Editing a nanobody against a UTRA domain-containing protein

The target was a UTRA domain-containing protein from Actinomycetes.

Target sequence: MACAARYYRPEHVEGTPITDPKPGTATPGGGFAVLTVQGLEPDHMTETIRARMPTPEEVDELELPSGEPVVVLHRTTFTVEDVPVEFARGVHAASRFAWTYSFQIPD

Starting nanobody, numbered sequentially along the chain: QVQLQESGGGLVQPGGSLRLSCAASGSIFDIDFMGWYRQDPGKGRELVALIIIVDVTYYAGSVKGRFTISRDNAKNTVYLEMSSLKPEDTAVYYCNAITFDYHNKENDFWGQGTQVTVSS

Modelled complex:
Amino acid sequence: MACAARYYRPEHVEGTPITDPKPGTATPGGGFAVLTVQGLEPDHMTETIRARMPTPEEVDELELPSGEPVVVLHRTTFTVEDVPVEFARGVHAASRFAWTYSFQIPD
Amino acid sequence: QVQLQESGGGLVQPGGSLRLSCAASGSIFDIDFMGWYRQDPGKGRELVALIIIVDVTYYAGSVKGRFTISRDNAKNTVYLEMSSLKPEDTAVYYCNAITFDYHNKENDFWGQGTQVTVSS
């Protein structure tokens, strides 16, 4: 079972109309949200995958058996100028998820 | 529940260098974001540099190429290496840390600040 959310930093987006969400944007603090800062076009992203033992809260919320770790996935999306415009974070039960990547290898 | 202690500020001449440190203690189980902000009197805090987890970094345009943020996870400490300092870098520098609970509610923590003064 996956738990994921996206994170906004108001200081990064202050002075843009990010407080005027487009149709389909989830409200802050209540679910998944995707923010595209006006005038800042996404170009590339970095994912950081980290395994750790769960907190007591995570054990309860995910109903984890004893000894099962969690995988935390962070995704940061950047403009071509390397300005971060989106942060996403999810906590996943390690036994219930796999990540598969498929891409072309350049010559 | 997270406590931040900055150090390393001071008076320096233009073109000089300083290294700021911010040590985190307390309930530090899962600090995902650490960064530096700076503030002139009567103005808002401006983001200077951000480090996400270990090595994903961001810099304000005014400091890019001159400042370097790094993190020592064994010591729960973040550093700001500042070089080629200019008078406009004069400010109180604040360390910031962000944690998330399971529901992704953020908790912000701030240090008390350290003064950096760049003048001849």

Every structure and every effect on binding below was a computational prediction, not a measurement.

1. Grafting F33I/Y58L/I98W/N104E onto the starting design loosened its predicted grip on the target. The original residues, spread over all three CDRs, had met target Y7 and F87 (from F33), V83 and P84 (from Y58), R9 (from I98) and A5 (from N104). The mutant could not be placed reliably, so no single edit could be blamed, and the starting design remained the running best.

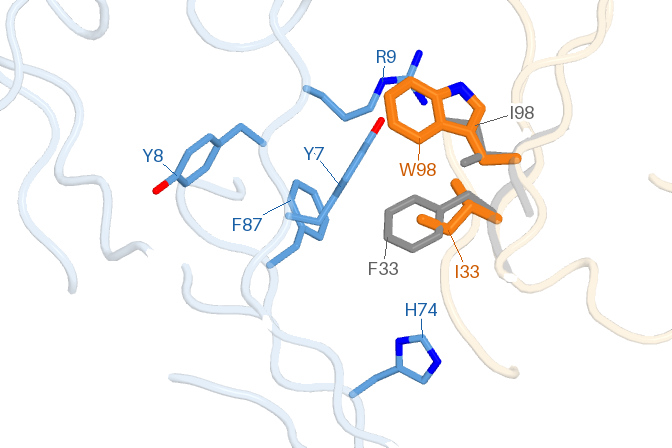
I98W and F33I are laid onto the earlier pose near target Y7, R9 and F87, with old side chains gray, new ones orange and target residues blue. Each close-up shows one of several predicted models, with close polar atoms joined by dashes; some don't hold up in repeat predictions, and the text doesn't count them.

2. For the F100Q mutant, the computed result was a loss in binding relative to the running best. In CDR3, F100 had rested against target strand residues Y7 and R89. The new pose was uncertain, but a flexible, polar glutamine was probably a poor substitute for a flat ring beside tyrosine and arginine. F100 stayed.

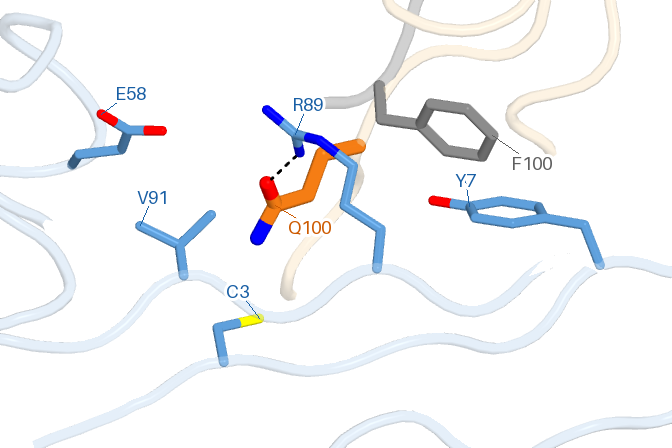
F100Q is shown with target Y7, R89 and V91.

3. Next to the running best, the F29Y/L50E/V56G/D101Y mutant was predicted to bind worse and was dropped. It removed the binder's D101 from beside the like-charged target E57, but also deleted the CDR2 valine side chain that met target T46 and F78, and put a charge at binder position 50. Without a dependable pose, these effects could not be separated.

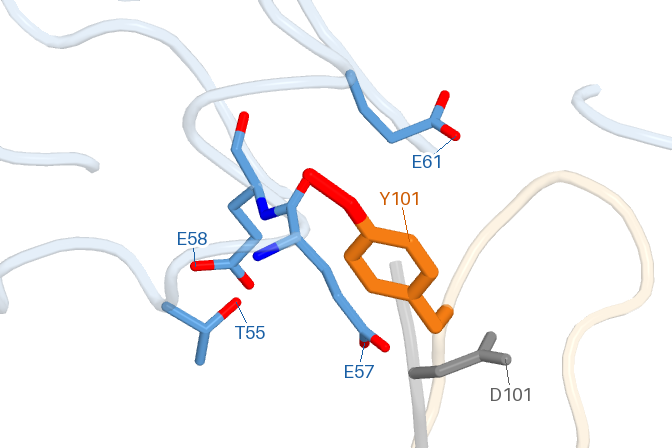
D101Y is shown with target T55, E57, E58 and E61.

4. With F100E/Y102V, modelled binding weakened, and neither edit was kept. CDR3 gave up the ring that met target Y7 and R89 and the one that lay along the helical E57, E61 and L62. No clear pose emerged, though the result suggested that a charge complementary to R89 was not enough to make up for those rings.

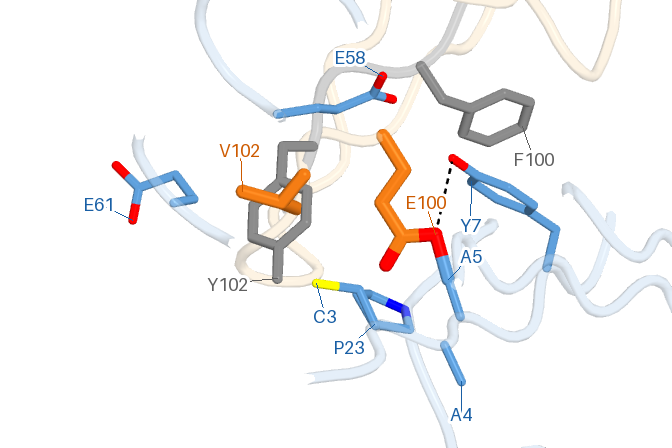
Y102V and F100E are shown with target A5, Y7, E58 and E61.

5. Grafting F33V/Y102I onto the running best left its predicted grip about the same, so the pair was not adopted. In CDR1, V33 lost the phenylalanine's contacts with target Y7 and F87, while the binder's I102 lay against target E57, E58 and E61. The pose shifted, bringing binder W110 to target P21 and breaking the hydrogen bond from framework Y37 to target R9. Gains and losses may have cancelled.

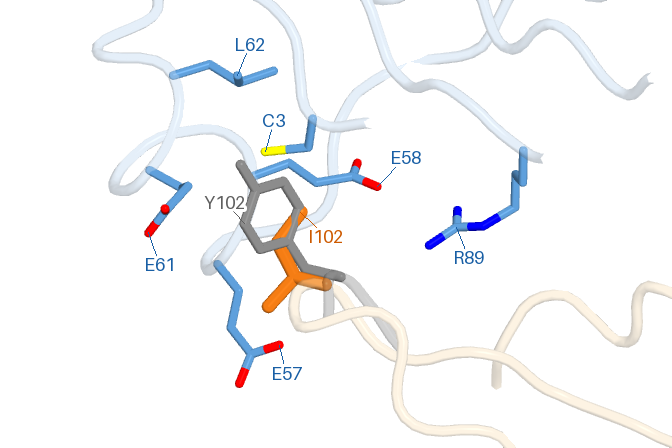
Y102I is shown with target E57, E58, E61 and L62.

6. When binding was computed for I53Q/F100Q, the result was a loss relative to the running best, which stayed in place. In CDR2, I53 had leaned on target T48, R50 and H74. The mutant's placement was unresolved, and because F100Q had already lost on its own, little could be learned about position 53.

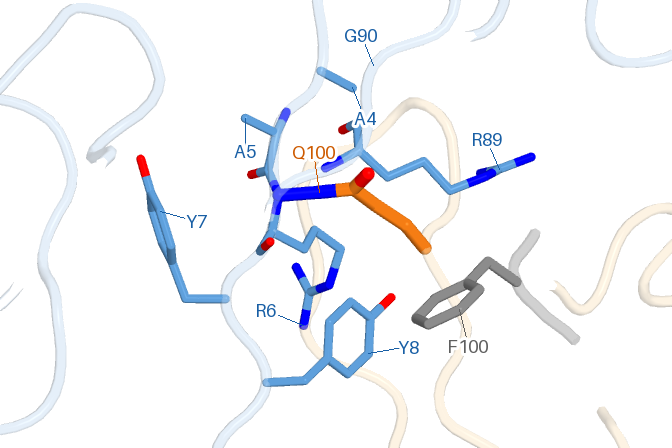
F100Q is shown with target A5, Y7 and R89.

7. Next to the running best, the F33I/E106I mutant was predicted to bind better, and it took over. The binder's I33 kept contact with target F87, and I106 in CDR3 stayed against target Y7 without the glutamate's hydrogen bond. Binder I98 also reached Y7, while F100 met target A5 and N104 bonded to its backbone, although Y37 lost its bond to target R9. A more hydrophobic setting for the Y7 ring plausibly helped, but the credit belonged to the pair.

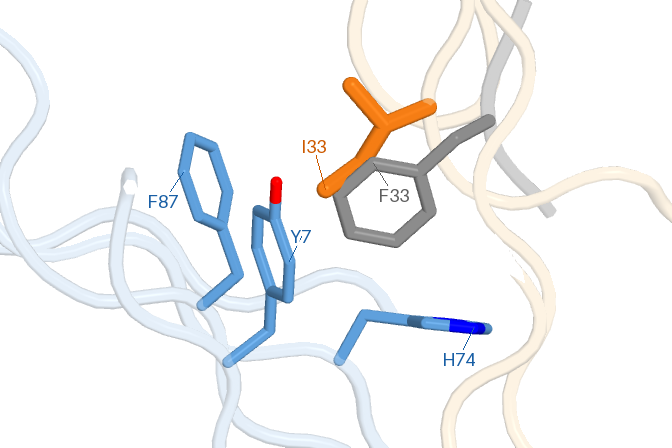
F33I is shown with target Y7, H74 and F87.

8. With V54T, predicted binding improved, and the edit was carried forward. This CDR2 residue moved from target R50 to the strand residues T48 and H74. Threonine keeps valine's branched shape but carries a hydroxyl, which may have suited these polar neighbours. Elsewhere, binder I33 reached target Y7, Y37 bonded to target E11 and N104 to the backbone of target C3, while contacts including that of binder F29 with target T55 lapsed, so the gain could have been partly indirect.

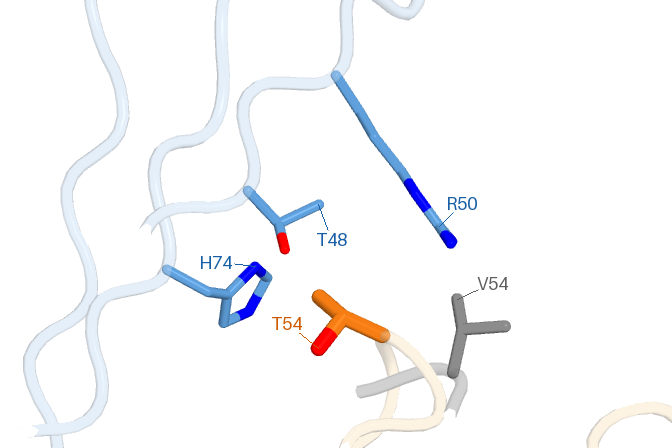
V54T is shown with target T48, R50 and H74.

9. Grafting V56I/Y58E/I98Q/Y102T onto the running best greatly loosened its modelled grip, and the set was discarded. The binder's Y58 had covered the target loop of D82, V83 and P84, while I98 had met target Y7 and Y102 target E57. No trustworthy pose was found. Lost nonpolar surface and a new negative charge near D82 were both possible causes.

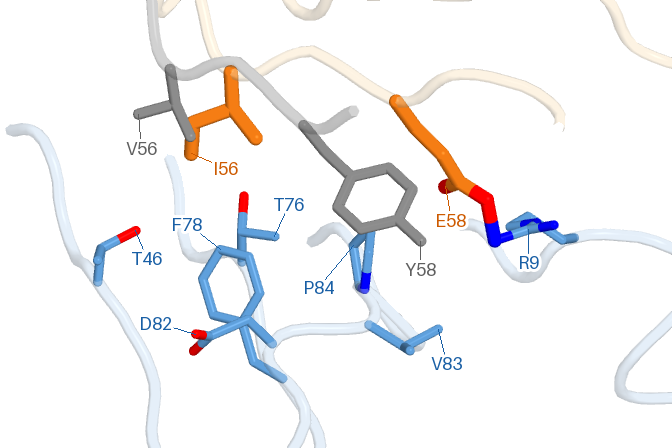
Y58E and V56I are shown with target T46, F78, D82 and P84.

10. For Y58W/I106E, the predicted result was a large loss in binding, and the running best stood. The binder's W58 bonded to the backbone of target D82 and kept P84, but left V83. The restored E106 touched target Y7 but not A5, binder I33 lost Y7, and Y37 lost its bond to target E11. This fitted a preference for isoleucine at 106, although the bulky tryptophan could also have been responsible.

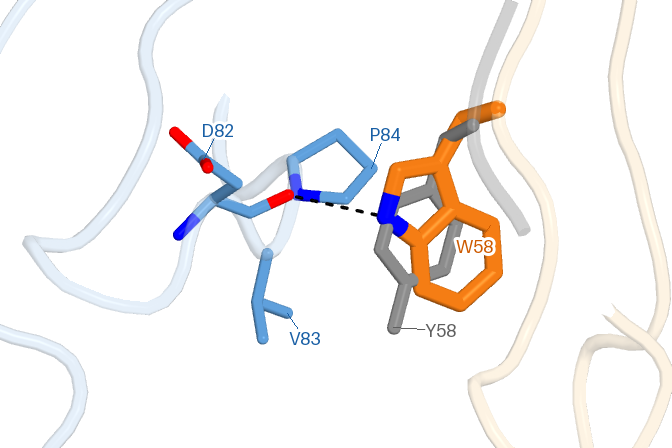
Y58W is shown with target D82, V83 and P84.

11. Next to the running best, the D30E/Y102I/H103K/N104G mutant was expected to bind better, and all four edits were kept. In CDR1, D30 had by then no stable partner, whereas the longer E30 formed a salt bridge with target R50. In CDR3, Y102 had met only target E57, but I102 nestled among C3, E57, E58, E61, L62 and V91, and K103 lay against the acidic E61. Together these gains apparently outweighed losing the hydrogen bonds from binder N104 to target R89 and the backbone of C3 and A4.

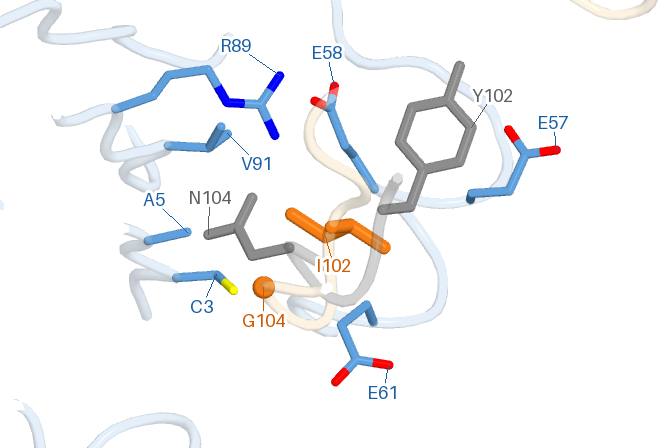
Y102I and N104G are shown with target C3, A5, E57, E58, E61 and V91.

12. With I28V, computed binding held steady, and the edit was not retained. Neither side chain at this CDR1 position made lasting contact with the target, which probably explained why trimming a methyl group mattered so little.

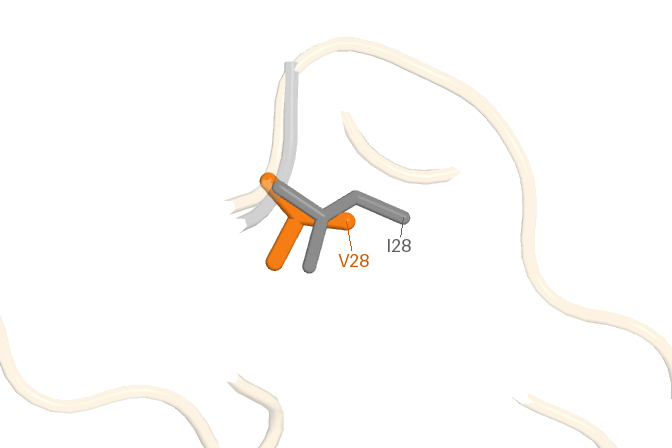
I28V is shown with no target residue close enough to draw.

13. Grafting F29G/V56I onto the running best left its predicted grip essentially unchanged, and the pair was set aside. Glycine gave up the CDR1 ring's contacts with target R52 and T55. In CDR2, I56 settled against target T46, which valine had only grazed. A loss in one loop may have offset a gain in the other.

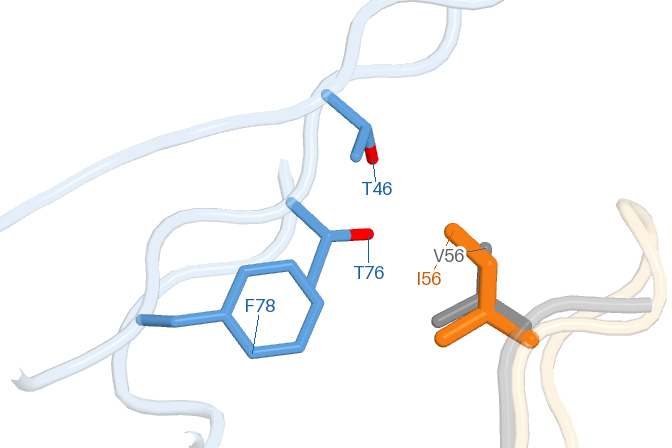
V56I is shown with target T46, T76 and F78.

14. Binding was modelled for I102L/G104P, and the result was parity with the running best, which was retained. The binder's L102 kept target C3, E57, E58 and E61 but missed L62 and V91, and P104 only brushed target A4 and A5. This part of CDR3 seemed to tolerate a differently branched aliphatic residue and a stiffer backbone.

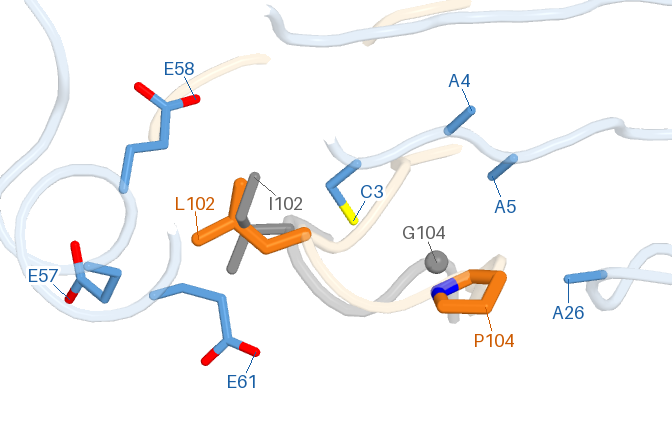
I102L and G104P are shown with target C3, A4, A5, E57, E58 and E61.

15. Next to the running best, the K105G mutant was predicted to bind about equally well and was not taken up. Neither residue engaged the target consistently, so the charge at this CDR3 position appeared dispensable.

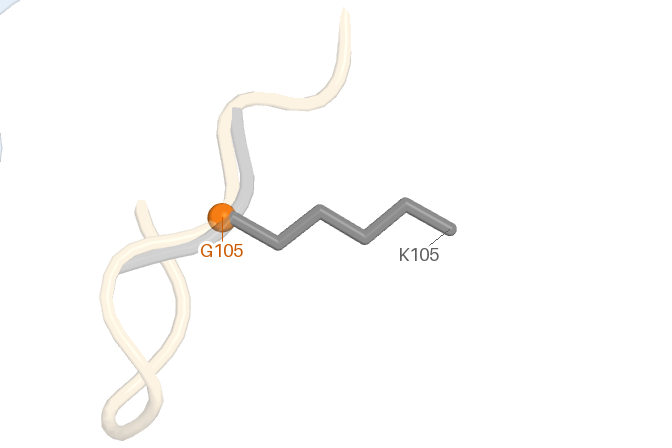
K105G is shown with no target residue near enough to include.

16. With D55G/V56I, predicted binding improved, giving a new running best. The binder's I56 again rested on target T46, while position 55 had no stable contact before or after. Glycine may have let CDR2 bend more comfortably as the larger isoleucine filled space against the target strand, but neither edit was tested alone.

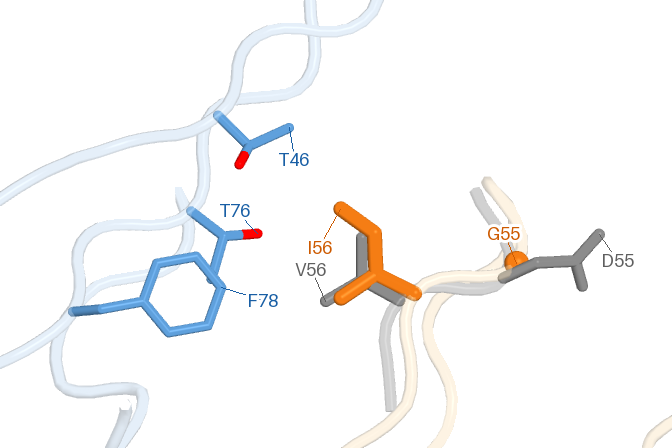
V56I and D55G are shown with target T46, T76 and F78.

17. Grafting D32Y/L50F onto the running best sharply loosened its computed grip, and both edits were rejected. In CDR1, Y32 met target H74, F87 and R89 and bonded to the backbone of A88, while F50 in CDR2 touched target P84 and F87. However, the salt bridge from binder D32 to R89 was gone, E30 switched from target R50 to R89, and Y37 lost its bond to target E11. The added aromatic contact seemingly could not repay the disrupted charge pairing.

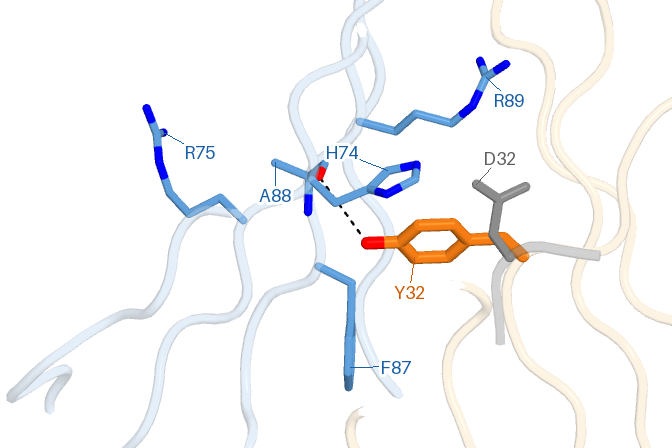
D32Y is shown with target H74, F87, A88 and R89.

18. For I33V, the predicted result was a loss in binding relative to the running best, so I33 stayed. Isoleucine had spanned target Y7 and F87, whereas valine reached only F87. New contacts from binder F100 to target R6 and D108 to target Y7 did not compensate. This lone edit suggested that valine was too short here, in keeping with its lack of contact in mutant 5.

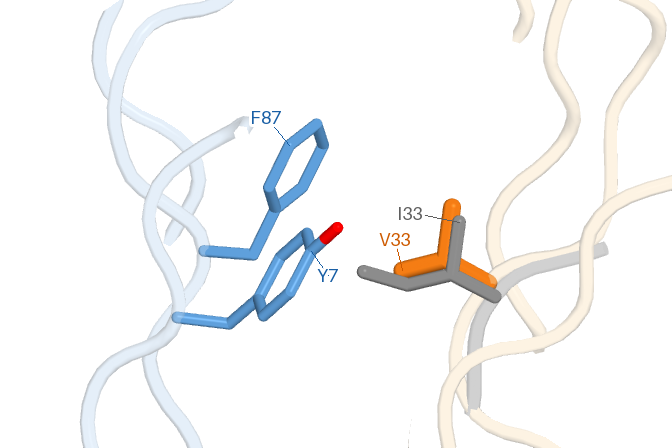
I33V is shown with target Y7 and F87.

19. Next to the running best, the I56V/F100Y mutant was predicted to bind worse and was not kept. The binder's V56 only skimmed target T46 and F78. Its Y100 gained a hydrogen bond to the backbone of target F87 and kept A5 and R89, but left Y7. Either loss of packing could have accounted for the decline.

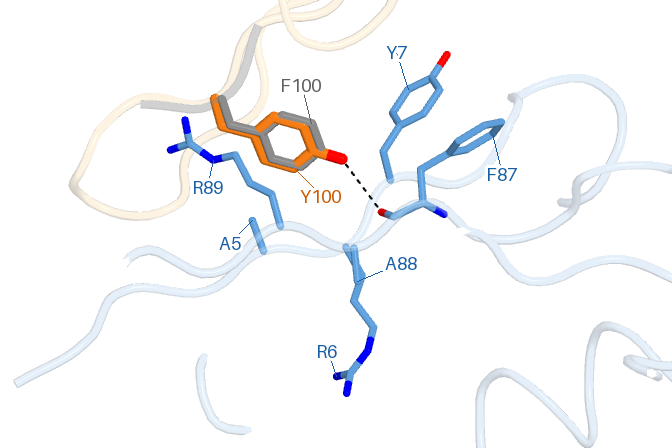
F100Y is shown with target A5, Y7, F87 and R89.

The overall best was mutant 16, which carried D30E/F33I/V54T/D55G/V56I/Y102I/H103K/N104G/E106I. It was predicted to bind far better than the starting design, with moderate confidence in the modelled interface.

Final sequence: QVQLQESGGGLVQPGGSLRLSCAASGSIFEIDIMGWYRQDPGKGRELVALIIITGITYYAGSVKGRFTISRDNAKNTVYLEMSSLKPEDTAVYYCNAITFDIKGKINDFWGQGTQVTVSS

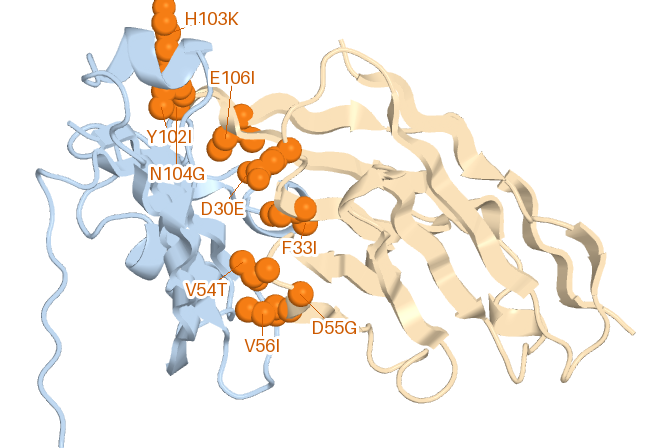
The final complex is shown with the target pale blue, the binder pale orange and the side chains that differ from the start as orange spheres.

The predictions favored a binder that surrounded target A5, Y7 and F87 with hydrophobic side chains, supplied by I33, L50, I52, I98, F100 and I106. Single edits supported isoleucine over valine at 33 and phenylalanine over glutamine at 100. Beside this patch, they favored acidic binder residues facing the target's arginines, with E30 pairing with R50 and R52, and D32 with R89.

In CDR2, the favored arrangement had a small polar threonine at 54 against target T48 and H74, a choice supported by an isolated edit. Evidence from combined edits pointed to isoleucine at 56 on target T46, with glycine at 55, and to tyrosine at 58 over the target loop from D82 to P84. In CDR3, an aliphatic residue at 102 suited the helical surface around target E57 and E61, while binder positions 28 and 105 tolerated the changes tried.

The predictions argued against mutants that made the hydrophobic patch polar or traded the D32 salt bridge for aromatic bulk. A new hydrogen bond to the target backbone did not rescue the mutants carrying W58, Y32 or Y100, each of which also gave up existing packing or charge pairing.